The target is a BACON domain-containing protein from a Rikenellaceae bacterium, possibly just one domain of it. Its binding site spans strands and loops, where hydrophobic side chains lie among charged and polar ones.

Target sequence: MLASCYVEGPITLEKHFIEVDYNAQEVILKADEEILNFTYVSTESDADSIKQEYSSQTARIIENDWFKLILNRNNPYCVYVSLKENLSDKDRKLTVKVMRTIRNDYALIVQKREPVPRK

Starting 72-residue minibinder: MTLKEGKKIIDKMSAKQLIFVIFFLDYMIEEVKAKGKNKGYLNFPRQLIYYAFDRLFEKPKDKKEFEKITNQ

Structure prediction before any mutation:
């Protein structure tokens, strides 16, 4: 046991802040290590209740009214973030936390509101 | 031991036992990876870690215990 000087390195997301427009789109959170689990925190003003949270041998999924988070366990370096179109009058915020056992990292995603047309 | 049998064992574990299993299996996998061997049969222990995490995080009190023990 002590003959192995192995120490778990940190897990790091490629980006920690991602701002996107109001359109429905996919954002990819890429880590430099295998993601064992993930959670989310949302504090924006829109209604935010979980519709689905499940896990299988191939995927872990968390979904609400405006986002869907997918970890593909066959390629567990990415969390895919699907965003529905933001037709509200407010920007929407989502923090995703990716995890090893002790080590973790997180990213803040902001989806801008629909722009108001100029007159 | 099959994955089905492993899951049955995990289903009976307390939060502290789940945390230990997660740490132990991750340590073993990381040792194998550190020796430069990245073999597909590591999928079995990975699947047990995923399943253990899912069971642990189903209950808010168990999730909080994990966060306390791991100082998160």
């Amino acid at each position: 046991m002590l003959a192995s000087c192995y120490v778990e390195g940190p897990i790091t997301l490629e980006k920690h802040f991602i701002e996107v427009d109001y359109n429905a789109q996919e954002v990819i959170l890429k880590a430099d290590e295998e993601i064992l689990n993930f959670t989310y925190v949302s504090t924006e003003s829109d209604a935010d209740s979980i519709k689905q949270e499940y896990s299988s041998q191939t995927a872990r999924i968390i979904e609400n009214d405006w986002f869907k988070l997918i970890l593909n366990r066959n390629n567990p370096y990415c969390v895919y973030v699907s965003l529905k179109e933001n037709l509200s009058d407010k920007d929407r915020k989502l923090t995703v936390k990716v995890m090893r056992t002790i080590r973790n990292d997180y990213a803040l995603i902001v989806q801008k509101r629909e722009p108001v047309p100029r007159k | 031991m099959t994955l089905k049998e492993g899951k049955k064992i995990i289903d009976k574990m307390s939060a502290k036992q789940l945390i230990f299993v997660i740490f132990f299996l991750d340590y073993m996998i990381e040792e194998v990876k550190a020796k430069g061997k990245n073999k597909g049969y590591l999928n079995f222990p990975r699947q047990l870690i995923y399943y253990a995490f899912d069971r642990l995080f189903e209950k808010p009190k168990d999730k909080k215990e994990f966060e306390k023990i791991t100082n998160q």

The binder meets this site mainly through helices 2 and 3 and its C-terminal end. All structures and shifts in binding here are computed, not measured. Each mutant changes the binder and is compared with the template, the best design so far.

## Position 63

Q: What does Lys63Gln do in helix 4?

A: Predicted binding is improved, and this becomes the template. Both side chains only graze target Thr39. Elsewhere, binder Thr70 gains contact with target Ile102, while binder Asp54 and Phe66 lose contacts. None of this clearly explains the gain.

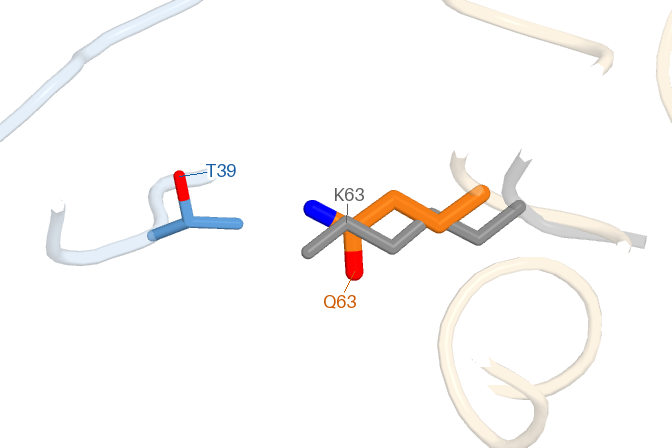
Lys63Gln near target Thr39, with the old side chain gray, the new one orange and target residues blue. In every panel, a dashed line is a polar contact in that particular model; a bond that most other predictions lack is treated as absent in the text.

## Positions 26 and 51

Q: How do Asp26Glu and Tyr51His fare together?

A: The mutant ranks better, and both changes are kept. Glu26, in helix 2, preserves the salt bridge to target Arg100 and contact with Thr101, and also reaches Leu36, though it lies near the like-charged Glu8. Neither residue at 51 touches the target consistently. The longer acid may be what helps, but it is not tested alone.

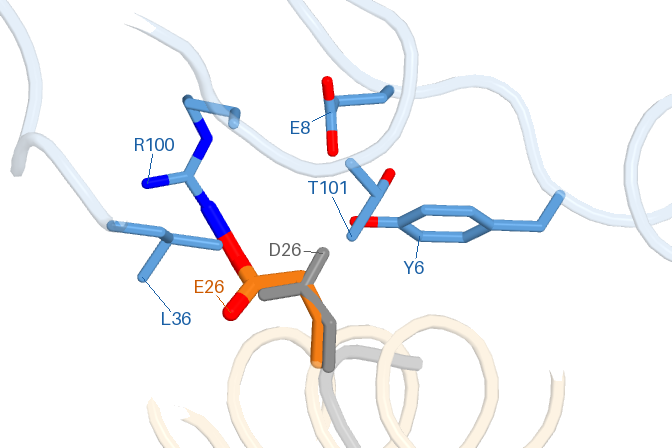
Asp26Glu with target Leu36, Arg100 and Thr101.

## Position 3

Q: What about Leu3Glu in helix 1?

A: It scores below the template. Leucine rests against target Gln57, whereas glutamate hydrogen-bonds to it. That bond, competing with water, may not repay the lost nonpolar contact.

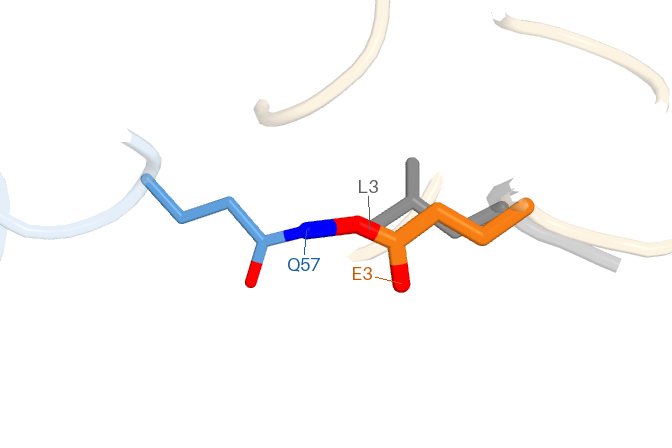
Leu3Glu beside target Gln57.

## Positions 23 and 46

Q: What happens with Phe23Trp and Arg46Ser?

A: The pair ranks far worse, with no reliable placement on the target. In the template, Phe23 lies against target Thr101 and Ile102, and Arg46 forms a salt bridge with target Glu34. Extra bulk, lost charge or both could be responsible.

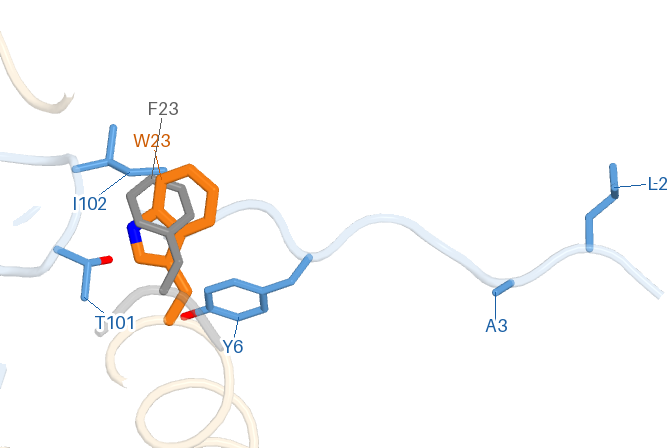
Phe23Trp near target Tyr6, Thr101 and Ile102.

## Position 46

Q: What does Arg46His do in helix 3?

A: Predicted binding is reduced. The salt bridge to target Glu34 becomes a hydrogen bond, and binder Glu26 and Phe53 lose touch with target Leu36, though new contacts form elsewhere. Shorter and mostly neutral, histidine probably suits this acid less well.

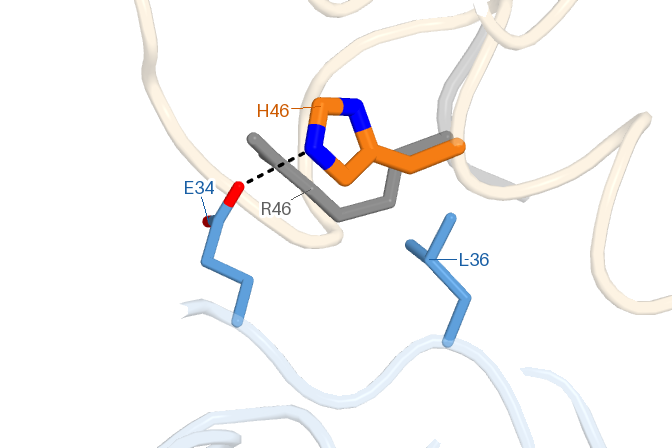
Arg46His with target Glu34 and Leu36.

## Positions 34 and 57

Q: How does Ala34Lys with Phe57Trp compare?

A: It scores above the template and replaces it. Binder position 34 makes no lasting contact either way. In helix 3, Trp57 keeps phenylalanine's contact with target Met99 but not with Thr39. A broader ring may suit methionine, although the contacts do not settle which change helps.

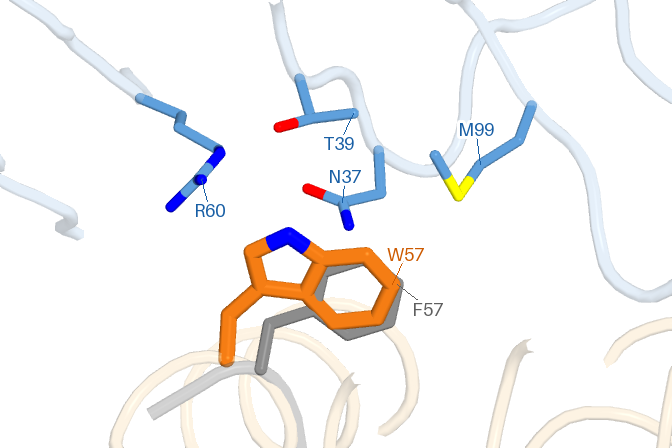
Phe57Trp near target Thr39 and Met99.

## Positions 26 and 72

Q: What follows from Glu26Pro and Gln72Lys?

A: Predicted binding is sharply reduced. In the current template, Glu26 hydrogen-bonds to target Tyr6 and Thr101 and pairs with Arg100. Proline retains only contact with Thr101 and may strain the helix. Terminal Gln72 hydrogen-bonds to target Lys97, Asn104 and the Thr101 backbone, while lysine finds no stable partner.

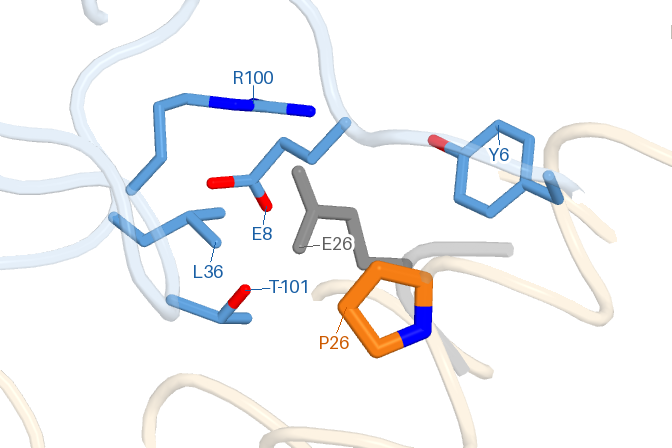
Glu26Pro with target Tyr6, Arg100 and Thr101.

## Positions 53 and 54

Q: What about Phe53Glu and Asp54Asn in helix 3?

A: The mutant ranks far worse and cannot be docked with confidence. The template's Phe53 covers target Leu36 and Asn37, while Asp54 bonds to target Ser55 and Arg73. Placing charge by a leucine and neutralizing a salt bridge could each be costly.

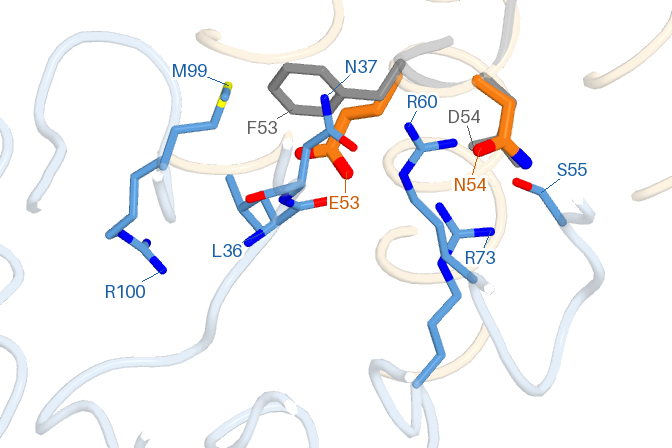
Phe53Glu and Asp54Asn overlaid on the template's pose, near target Leu36, Asn37, Ser55 and Arg73.

## Positions 26 and 72 again

Q: How do Glu26Ala and Gln72Phe fare?

A: They score far below the template. Alanine only brushes the target and cannot pair with its Arg100. Phe72 leans on target Thr39 and Lys97, bonding to the latter through backbone, but gives up glutamine's bonds to Asn104 and Thr101. Both polar losses may matter.

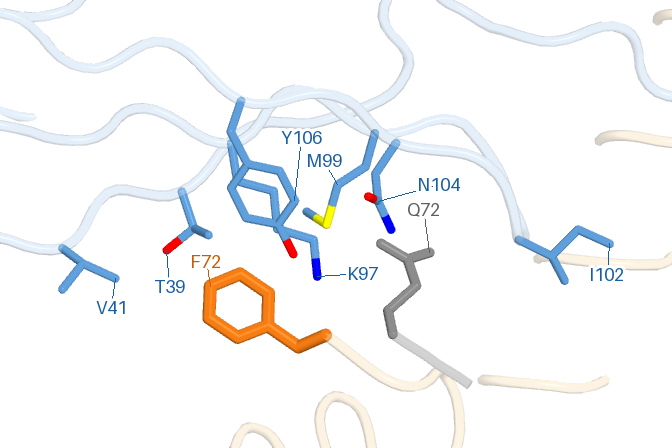
Gln72Phe near target Thr39, Lys97 and Asn104.

## Positions 26 and 54

Q: What do Glu26Ser and Asp54Glu do?

A: Predicted binding is greatly reduced, and the binder's position becomes uncertain. Serine lacks the charge to pair with target Arg100. Glu54 stays acidic but may be too long for aspartate's fit with target Ser55 and Arg73.

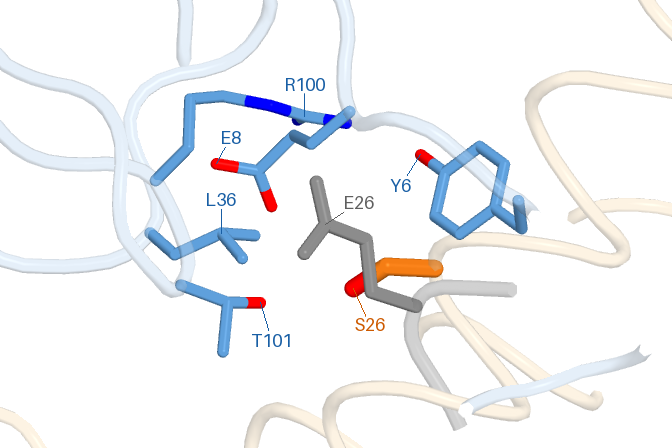
Glu26Ser near target Tyr6, Arg100 and Thr101.

## Positions 33 and 53

Q: What happens with Lys33His and Phe53Tyr?

A: This mutant ranks far worse. His33, in helix 2, loses lysine's salt bridge to target Glu34. Tyr53 still meets target Leu36 and Asn37 and adds a hydrogen bond to the Arg100 backbone, yet that does not rescue the pair.

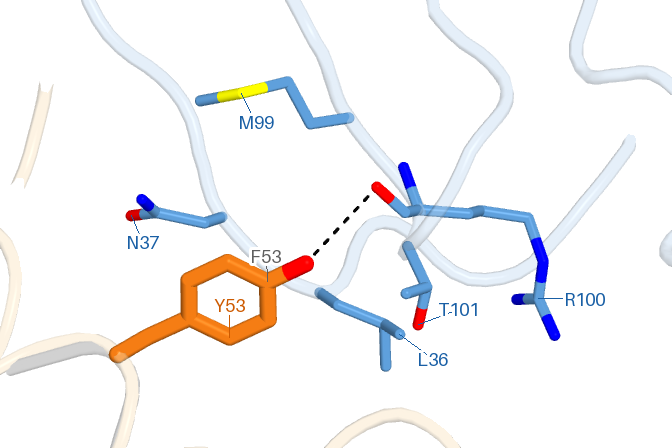
Phe53Tyr with target Leu36, Asn37 and Arg100.

## Positions 49 and 54

Q: How does Ile49Thr with Asp54Ala compare?

A: It scores far below the template, without a dependable binding mode. Threonine offers target Leu36 less hydrophobic surface than isoleucine, and alanine cannot make aspartate's bonds to target Ser55 and Arg73. Either could explain the drop.

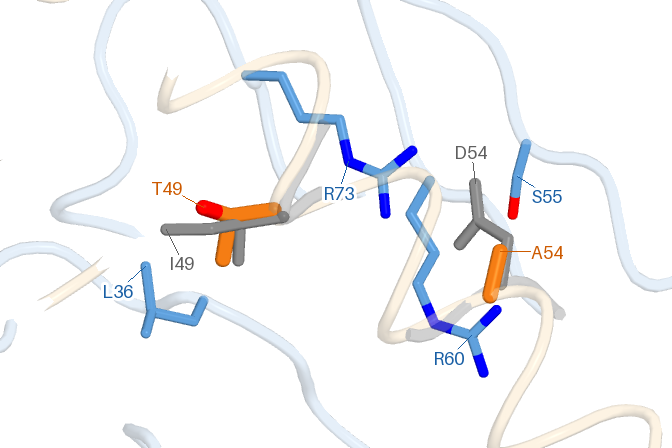
Ile49Thr and Asp54Ala superimposed on the template's pose, near target Leu36, Ser55 and Arg73.

## Positions 53 and 67

Q: What about Phe53Tyr with Glu67Gln?

A: Predicted binding is much reduced. Tyr53 again bonds to the target's Arg100 backbone. In helix 4, position 67 loses a faint contact with target Lys97, and binder Gln72 sits less snugly against target Lys97 and Asn104. Suspicion falls on the recurring tyrosine.

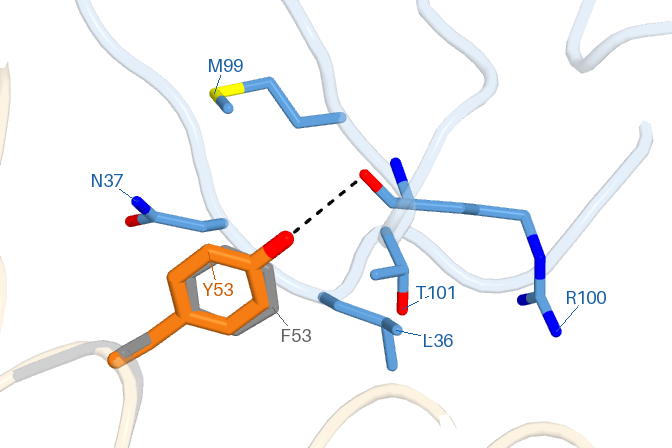
Phe53Tyr beside target Leu36, Asn37 and Arg100.

## Position 72

Q: What does Gln72Asn do at the C-terminus?

A: Predicted binding is essentially unchanged, and the template stays. The shorter amide loses target Lys97, keeps hydrogen bonds to Asn104 and the Thr101 backbone, and adds one to the Ile102 backbone. The exchange appears roughly even.

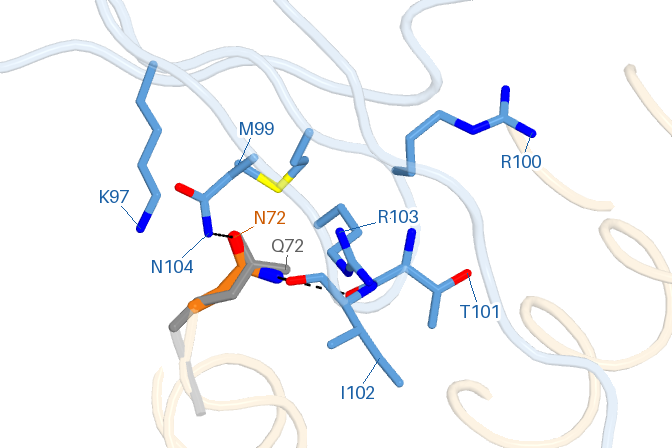
Gln72Asn with target Lys97, Thr101, Ile102 and Asn104.

## Positions 26 and 66

Q: How do Glu26Arg and Phe66Tyr fare?

A: The mutant ranks worse. Arg26 touches target Leu36 and Thr101 but puts positive charge beside Arg100, probably turning attraction into repulsion. In helix 4, Tyr66 trades contact with target Met99 for a hydrogen bond to the Thr101 backbone, which may also cost something.

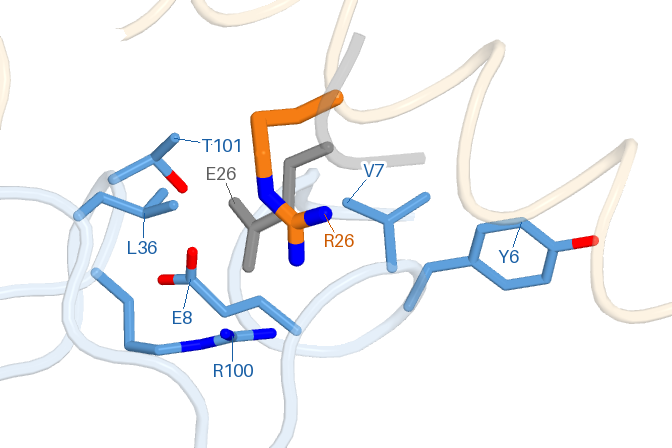
Glu26Arg near target Leu36, Arg100 and Thr101.

## Positions 7 and 26

Q: What follows from Lys7Leu and Glu26Asp?

A: The pair scores below the template. Position 7, in helix 1, only skims target Gln57 either way. Asp26 keeps its bonds to target Arg100 and Tyr6 but loses the hydrogen bond to Thr101. As with the earlier opposite swap, this suggests that glutamate's reach helps.

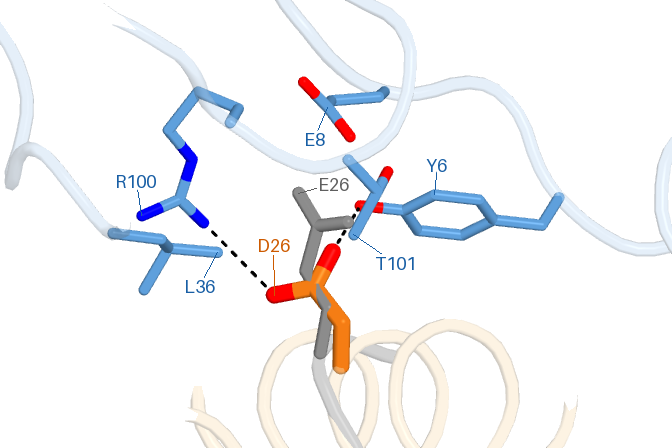
Glu26Asp with target Tyr6, Arg100 and Thr101.

## Positions 27 and 53

Q: What happens with Tyr27Phe and Phe53Tyr?

A: They rank far worse. Phe27, in helix 2, keeps contact with target Tyr6 but loses Leu2. Tyr53 again bonds to the target's Arg100 backbone. Although never tested alone, it accompanies a large drop with each partner, perhaps because its hydroxyl is costly to bury.

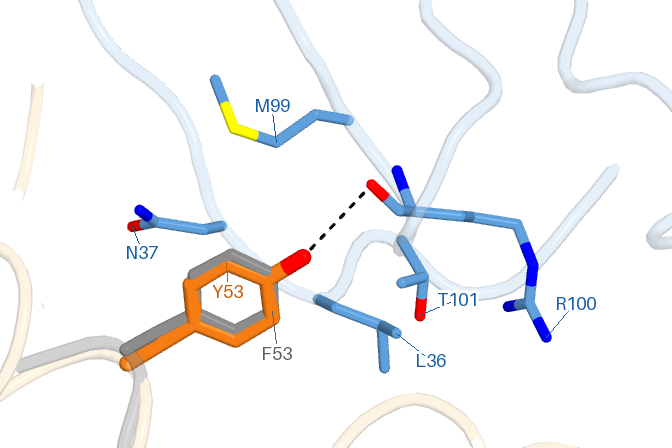
Phe53Tyr among target Leu36, Asn37 and Arg100.

## Positions 46 and 67

Q: How does Arg46Met with Glu67Pro compare?

A: Predicted binding is heavily reduced, and no convincing complex emerges. Methionine cannot form arginine's salt bridge to target Glu34. Glu67 has only a glancing contact with target Lys97, but proline there may disrupt helix 4.

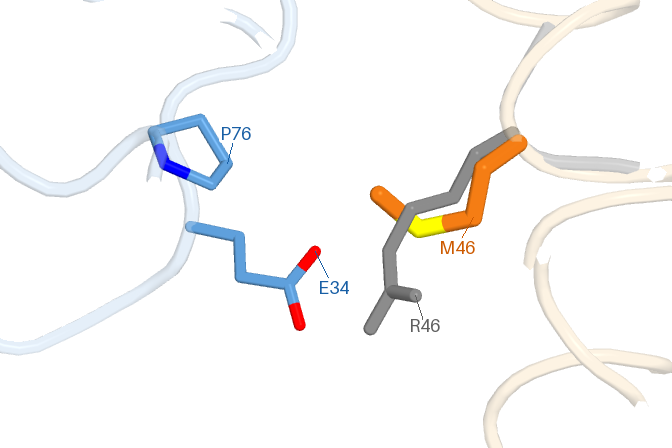
Arg46Met mapped onto the template's pose, near target Glu34 and Pro76.

## What this target wants

The best design carries Asp26Glu, Ala34Lys, Tyr51His, Phe57Trp and Lys63Gln. It ranks far better than the start, with a confidently predicted interface.

Final sequence: MTLKEGKKIIDKMSAKQLIFVIFFLEYMIEEVKKKGKNKGYLNFPRQLIYHAFDRLWEKPKDQKEFEKITNQ

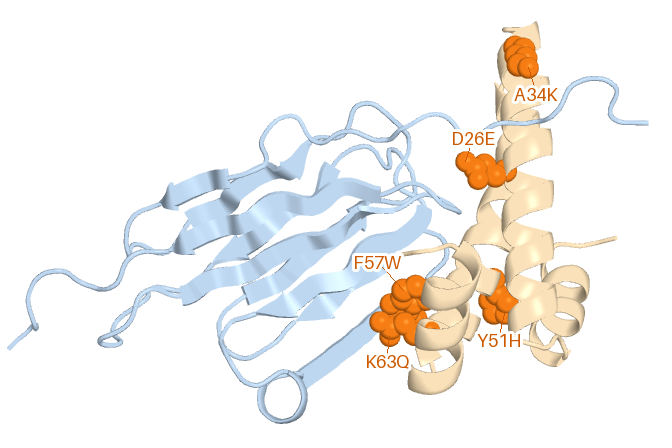
The final complex, with the target pale blue, the binder pale orange and changed side chains as orange spheres.

The predictions favor a hydrophobic center: binder Ile49 and Tyr50 against target Leu36, Phe53 over Leu36 and Asn37, and Trp57 and Phe66 against Met99. Binder Phe23 and Tyr27 add aromatic contact with target Tyr6.

Around it, they favor matched charges: binder Glu26 for target Arg100, Asp54 for Arg73, and Lys33 and Arg46 for Glu34. Binder position 72 takes either amide, glutamine or asparagine, and position 3 prefers leucine to glutamate.

They argue against replacing Glu26, Arg46 or Asp54, putting tyrosine or glutamate at 53, and introducing prolines into helices, though most of this evidence comes from paired changes. A new hydrogen bond does not by itself promise better predicted binding.